# Reading a nanobody interface with a HicB antitoxin

The starting design is a nanobody that lays its CDR2 along a strand of the target, while CDR1, CDR3 and several framework residues meet a neighbouring helix. The target is a HicB family antitoxin of a type II toxin-antitoxin system, from an Omnitrophica bacterium. All structures and binding effects here are computed; none is measured.

Target sequence: MPNTIEIDGFEAAINYDSDLKMFRGEFLGMNGGVDFYARDSEDLEKEALLSLKVFFQMCQEDGVKPQKTD

Starting design: QVQLQESGGGLVQPGGSLRLSCAASGSISNFSAMGWYRQAPGKQRELVAAIVGEGNKLYADSVKGRFTISRDNAKNTVYLQMNSLKPEDTAVYYCTARDLGLGVVYWGQGTQVTVSS

This is the structural model for those sequences.
């Protein structure tokens, strides 16, 4: 399978961005695009959690669900 | 005090492009996120795009693949490149800056984008 990881109960697909020389993650099933970038595995979770935190806070403020329904 | 100044809005035909800019000034030194919301008449304000942390990006599904958010190296200016514009993109676009530690969100006055056939 392509690389996927679970962060705080949410699944993200991981790919390498050769232009930036970084891994790029994107959360699946979100009501929007939510990505993160990291140089190594230690930073992946940190950056993913930051992106989730901001996204969920914005969704809460807007009164929308962060994950897609169907 | 933090002030956000948007520029770059205007009238454009469908399929066209615009580039919005937002410069932040004032006493705040770091933002956890900067980005753009938009509001069309009679609709709720919605997220368009944001840059988070060191360069993580958020996009609404409706603009993903068409809009690109970027930030200059000074960290206080963000840009929204809007391509393949549709009439549905017509709205007032608001710049935002977010400090997660303080729980504060700053808003610009907005810039009008009109996509007219």
């Amino acid at each position: 399978m392509p690389n996927t990881i679970e962060i705080d109960g949410f699944e993200a697909a991981i790919n390498y961005d050769s232009d930036l020389k970084m891994f790029r993650g994107e959360f699946l099933g979100m009501n929007g695009g939510v990505d993160f970038y990291a140089r190594d595995s230690e930073d992946l979770e940190k950056e993913a959690l930051l992106s989730l935190k901001v996204f969920f806070q914005m969704c809460q403020e807007d009164g929308v669900k962060p994950q897609k329904t169907d | 005090q933090v002030q956000l100044q948007e520029s770059g809005g205007g009238l454009v035909q469908p399929g066209g492009s615009l580039r919005l800019s937002c410069a932040a000034s004032g006493s705040i030194s770091n933002f956890s996120a900067m980005g753009w919301y938009r509001q069309a008449p009679g609709k709720q304000r919605e997220l368009v795009a944001a840059i988070v942390g060191e360069g993580n990006k958020l996009y609404a599904d409706s603009v993903k693949g068409r809009f690109t958010i970027s930030r200059d190296n000074a960290k206080n200016t963000v840009y929204l490149q809007m391509n393949s514009l549709k009439p549905e993109d017509t709205a007032v676009y608001y710049c935002t800056a977010r400090d997660l530690g303080l729980g504060v969100v700053y808003w610009g006055q907005g810039t009008q984008v009109t996509v007219s056939s």

Numbering runs sequentially along each chain, without an antibody scheme. The binder's Lys57 and Tyr59 make backbone hydrogen bonds with the target's Asp35 and Gly33. Its Ala33, Val52, Leu58 and Leu100 gather around the target's helical Val54. Every swap is in the binder and is made on the running best, initially this design.

## Trial 1

Asn56 in CDR2 rests against the target's Phe36 and hydrogen-bonds to its Glu47, Ser51 and Tyr37 backbone. Leu100 in CDR3 touches the target's Lys53 and Val54. What happens with N56L and L100E together?

Prediction: The pair is expected to weaken binding. No reliable pose emerges. Leucine cannot supply the amide's hydrogen bonds, and glutamate brings charge toward a nonpolar valine, so either could be responsible.

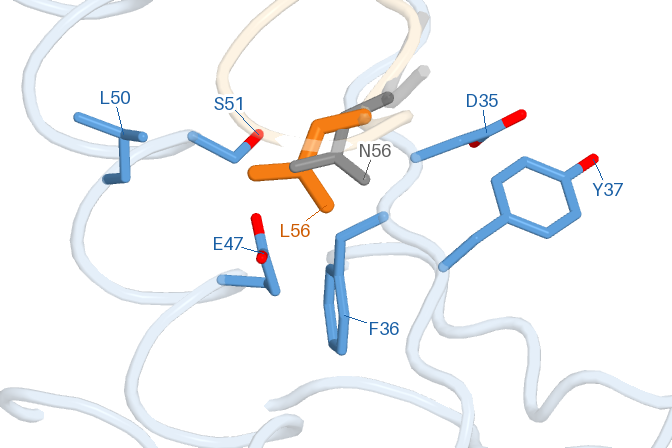
N56L near the target's Phe36, Glu47 and Ser51, with the old side chain gray, the new one orange and target residues blue. In every panel, a dashed line is a polar contact in that particular model; the description keeps to bonds found in a majority of the models.

## Trial 2

What if N56A alone replaces that hydrogen-bonding asparagine with a small side chain?

Prediction: This design scores below the running best, and its placement is uncertain. Alanine is unlikely to crowd anything, which points to the missing amide as the problem.

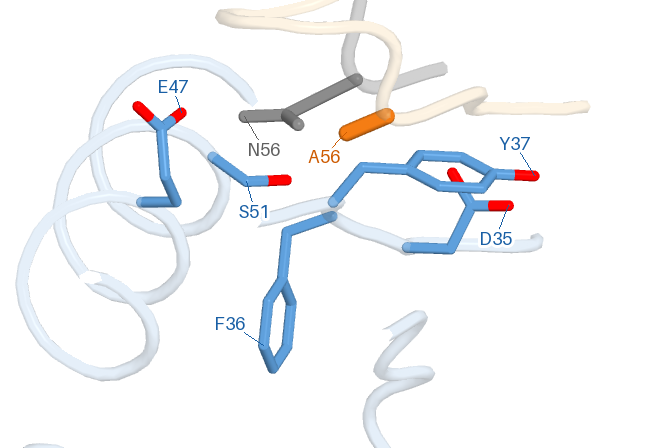
N56A beside the target's Tyr37, Glu47 and Ser51.

## Trial 3

Ala50 in CDR2 only grazes the target's Met58. What does A50G, which removes its methyl group, do?

Prediction: The swap is predicted to diminish binding, and leaves no dependable pose. So faint a contact hardly explains this; glycine may loosen the binder's own strand.

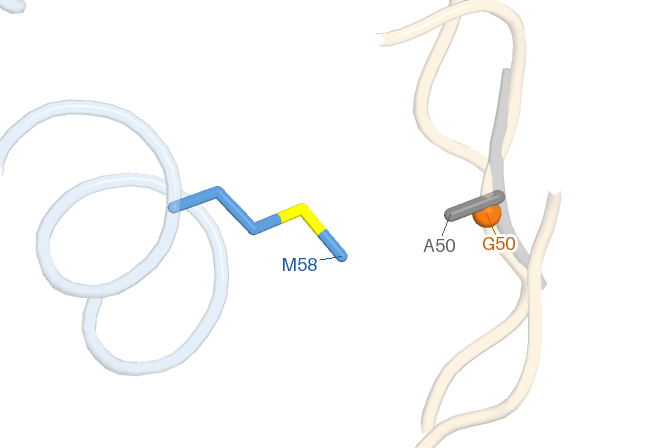
A50G with the target's Met58.

## Trial 4

Gly55 in CDR2 just brushes the target's Tyr37. How does G55L fare?

Prediction: It is predicted to boost binding greatly, and becomes the running best. Leu55 lies against the target's Met22 and Tyr37, probably burying nonpolar surface that glycine left open. The binder's Leu58 also gains the target's Met58, while Asn56 loses a hydrogen bond to the backbone of the target's Glu47.

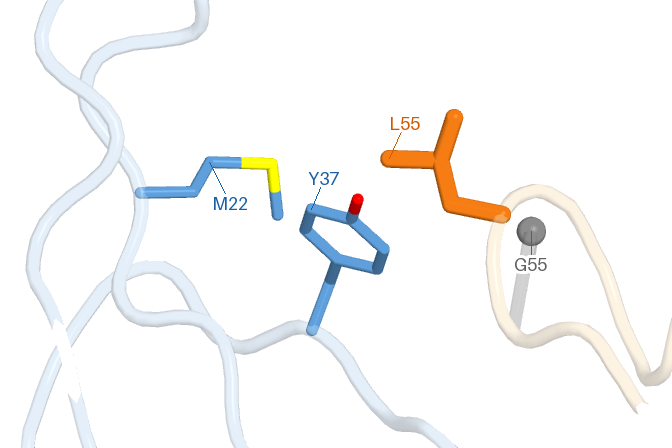
G55L beside the target's Met22 and Tyr37.

## Trial 5

Ala50 skims the target's Met58, and Leu100 now rests on its Val54. What follows from A50D with L100W?

Prediction: The design scores far below the running best, with no trustworthy pose. A charge near methionine could be costly, as could a bulky ring against the helix; this trial cannot separate them.

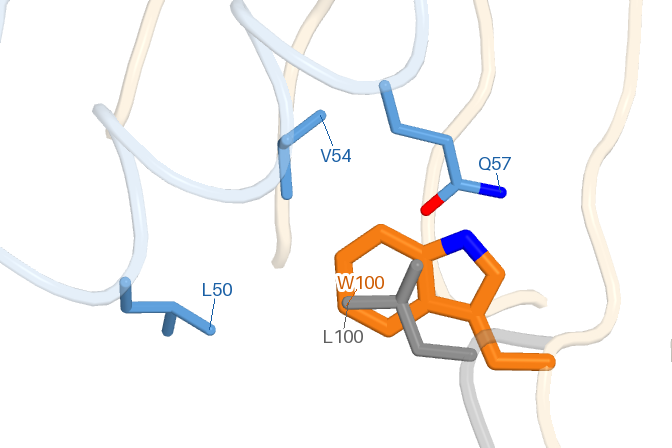
L100W near the target's Leu50, Val54 and Gln57.

## Trial 6

Leu102 in CDR3 has no lasting contact with the target. Does L102E matter?

Prediction: Binding is predicted to stay about the same, so the running best stands. Glu102 finds no steady partner either, and its charge presumably faces water.

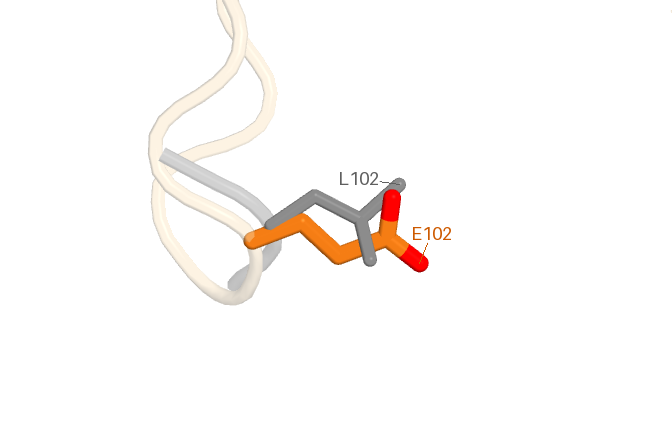
L102E, with no target residue near enough to draw.

## Trial 7

Tyr59 in CDR2 pairs its backbone with the target's Gly33. Arg98 in CDR3 leans on the target's Met58 and forms a salt bridge with its Glu61. What about Y59H with R98K?

Prediction: Together they are predicted to weaken binding. His59 keeps the backbone bond and presses against Gly33; Lys98 keeps the bridge but leaves Met58. The binder's Lys64 also loses a salt bridge to the target's Glu26. Either loss might contribute.

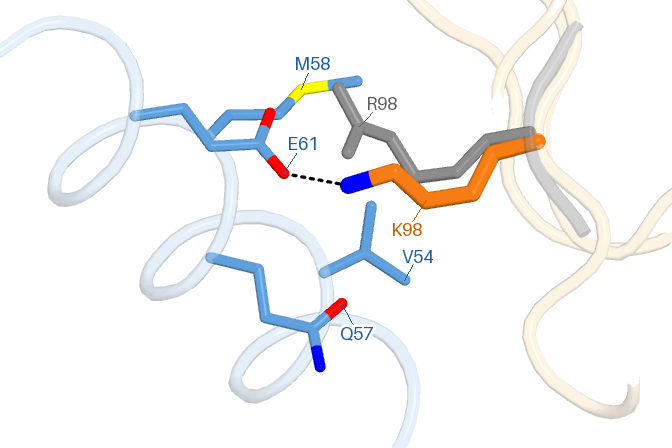
R98K near the target's Met58 and Glu61.

## Trial 8

Leu55 covers the target's Met22 and Tyr37, while Arg98 engages its Met58 and Glu61. How do L55F and R98V compare?

Prediction: This is expected to be a weaker binder. Phe55 retains both neighbours, and Val98 touches Met58 but cannot form the salt bridge. That loss is a plausible cause, though the binder's framework Tyr37 also gives up a hydrogen bond to the target's Asp62.

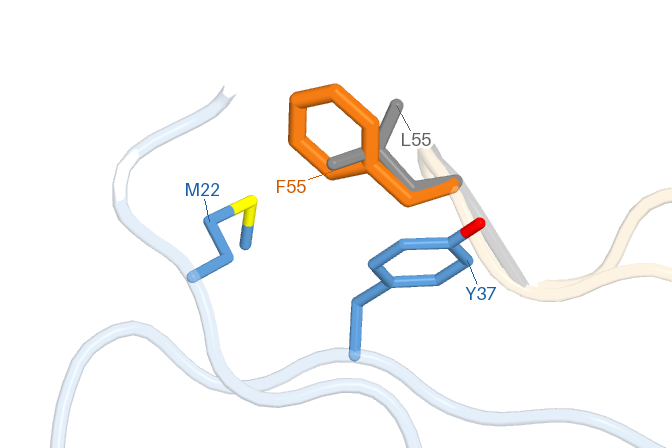
L55F with the target's Met22 and Tyr37.

## Trial 9

Leu100 sits against the target's Val54. What comes of L100I, which moves the side chain's branch point?

Prediction: The design scores about level with the running best and is not kept. Ile100 touches the target's Lys53 as well as Val54, so either nonpolar shape seems to serve.

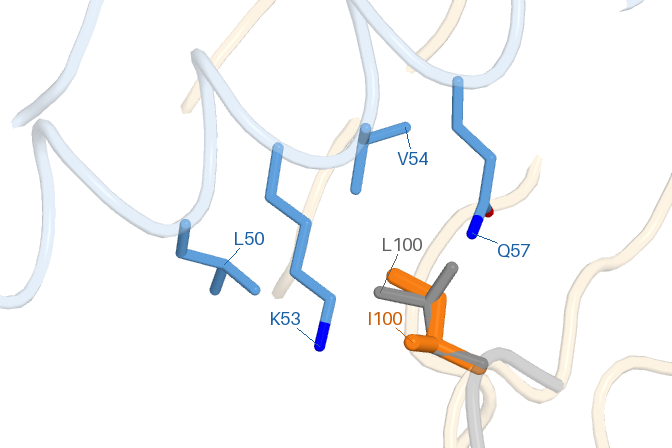
L100I beside the target's Lys53 and Val54.

## Trial 10

Leu55 meets the target's Met22 and Tyr37, and Tyr59 bonds to its Gly33. What do L55I and Y59G do together?

Prediction: Little change in binding is expected, and neither swap is carried forward. Ile55 holds only Tyr37, while Gly59 keeps the backbone bond, which needs no side chain. The binder's Lys64 again loses its bridge to the target's Glu26, suggesting that this contact is dispensable.

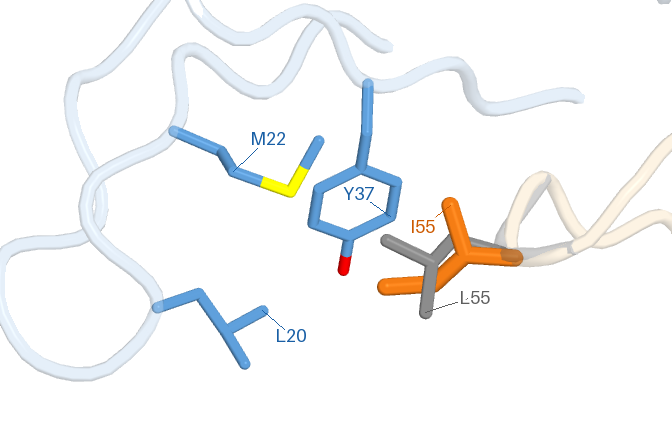
L55I near the target's Leu20, Met22 and Tyr37.

## Trial 11

Asn56 still contacts the target's Phe36, Tyr37, Glu47 and Ser51. What if N56G removes its side chain?

Prediction: The swap is predicted to diminish binding sharply. Gly56 merely skims the site, with none of those hydrogen bonds, and the binder's Leu100 slips off the target's Val54. The amide probably anchors CDR2 by linking the target's strand and helix.

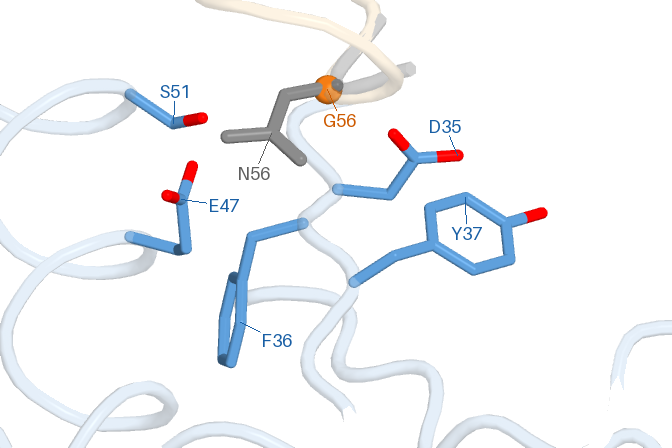
N56G among the target's Phe36, Tyr37, Glu47 and Ser51.

## Trial 12

Leu58 in CDR2 nestles among the target's Val34, Phe55 and Met58. How does the aromatic swap L58F fare?

Prediction: A much weaker binder is expected. Phe58 keeps Val34 and Phe55 but trades Met58 for the target's Gly32, and the binder's Asn56 loses its bond to the target's Ser51. The ring may be too large, displacing the loop.

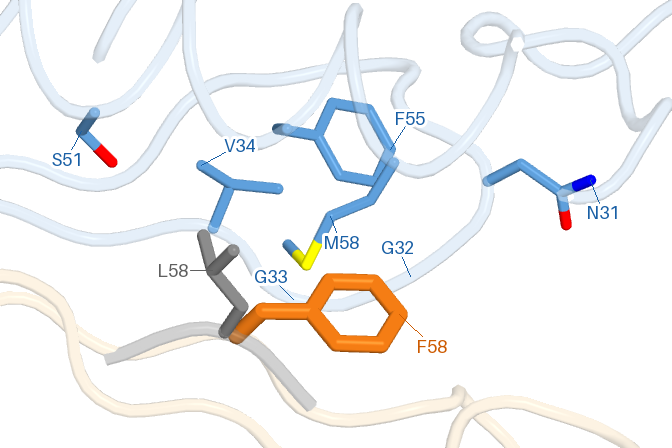
L58F near the target's Gly32, Val34, Phe55 and Met58.

## Trial 13

Val52 in CDR2 touches the target's Leu50 and Val54, close to Asn56 and its hydrogen bonds. What results from V52L with N56L?

Prediction: The pair scores far below the running best, and no convincing pose is found. Losing the amide could suffice, given the other swaps at 56, so the effect of Leu52 remains unknown.

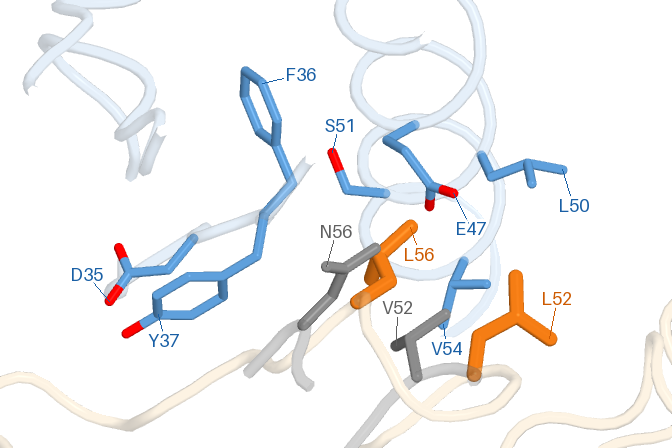
N56L and V52L near the target's Glu47, Leu50, Ser51 and Val54.

## Trial 14

What happens when L58A shortens the leucine lying among the target's Val34, Phe55 and Met58?

Prediction: It is predicted to weaken binding greatly. Ala58 hardly reaches the pocket, framework contacts rearrange, and Asn56 again loses the target's Ser51. Taken with L58F, this suggests a pocket suited to a medium-sized side chain.

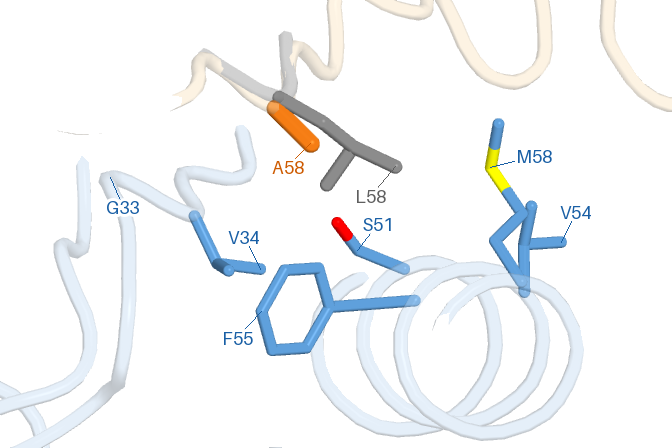
L58A with the target's Val34, Phe55 and Met58.

## Trial 15

Asn30 in CDR1 makes no steady target contact, while Leu58 occupies the pocket just discussed. What about N30R with L58I?

Prediction: The pair is predicted to strengthen binding, and both swaps enter the running best. Ile58 contacts the target's Val34, Val54 and Phe55, and the binder's Ala33 regains Val54. Arg30 has no stable partner. A better pocket fit is plausible, but neither swap is tested alone.

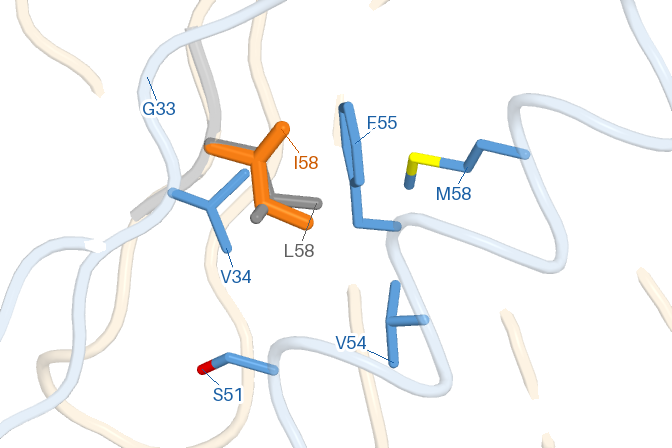
L58I among the target's Val34, Val54 and Phe55.

## Trial 16

Leu55 rests on the target's Met22 and Tyr37, and Tyr59 makes its backbone bond to the target's Gly33. How do L55Y and Y59W fare together?

Prediction: This design scores above the running best and replaces it. Tyr55 additionally reaches the target's Leu20. Trp59 keeps the backbone bond and spreads over the target's Glu26, Gly33 and Asp35. The broader rings may outweigh the contacts lost, including Ile58 with the target's Val34 and Lys64 with its Glu26, though their separate contributions are unknown.

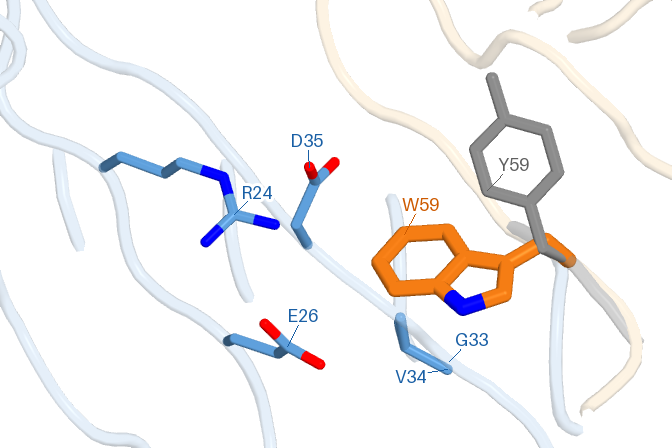
Y59W beside the target's Glu26, Gly33 and Asp35.

## What this target wants

The best design overall carries N30R, G55Y, L58I and Y59W. It is expected to be a far stronger binder than the start, and its interface is modelled with confidence.

Final design: QVQLQESGGGLVQPGGSLRLSCAASGSISRFSAMGWYRQAPGKQRELVAAIVGEYNKIWADSVKGRFTISRDNAKNTVYLQMNSLKPEDTAVYYCTARDLGLGVVYWGQGTQVTVSS

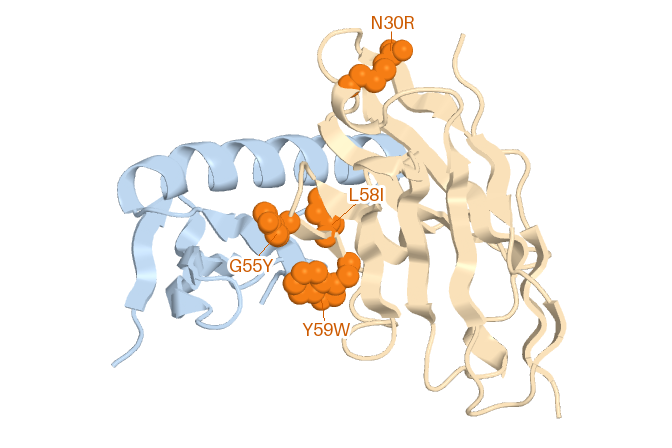
The final complex, with the target pale blue, the binder pale orange and side chains that differ from the start as orange spheres.

The predictions favor an interface carried by CDR2, with the backbones of binder positions 57 and 59 paired to the target's strand. Position 56 wants asparagine, bonding to the target's Tyr37 backbone, Glu47 and Ser51. Position 55 wants a substantial hydrophobic or aromatic side chain over the target's Met22 and Tyr37. Position 58 wants leucine or isoleucine against the target's Phe55. Tryptophan at 59 does well in company with Tyr55.

Along the helix, the predictions favor keeping the binder's Arg98, which reaches both Met58 and Glu61 of the target, and leucine or isoleucine at 100. They argue against removing the amide at 56, putting alanine or phenylalanine at 58, using glycine at 50 or 55, and combining Asp50 with Trp100.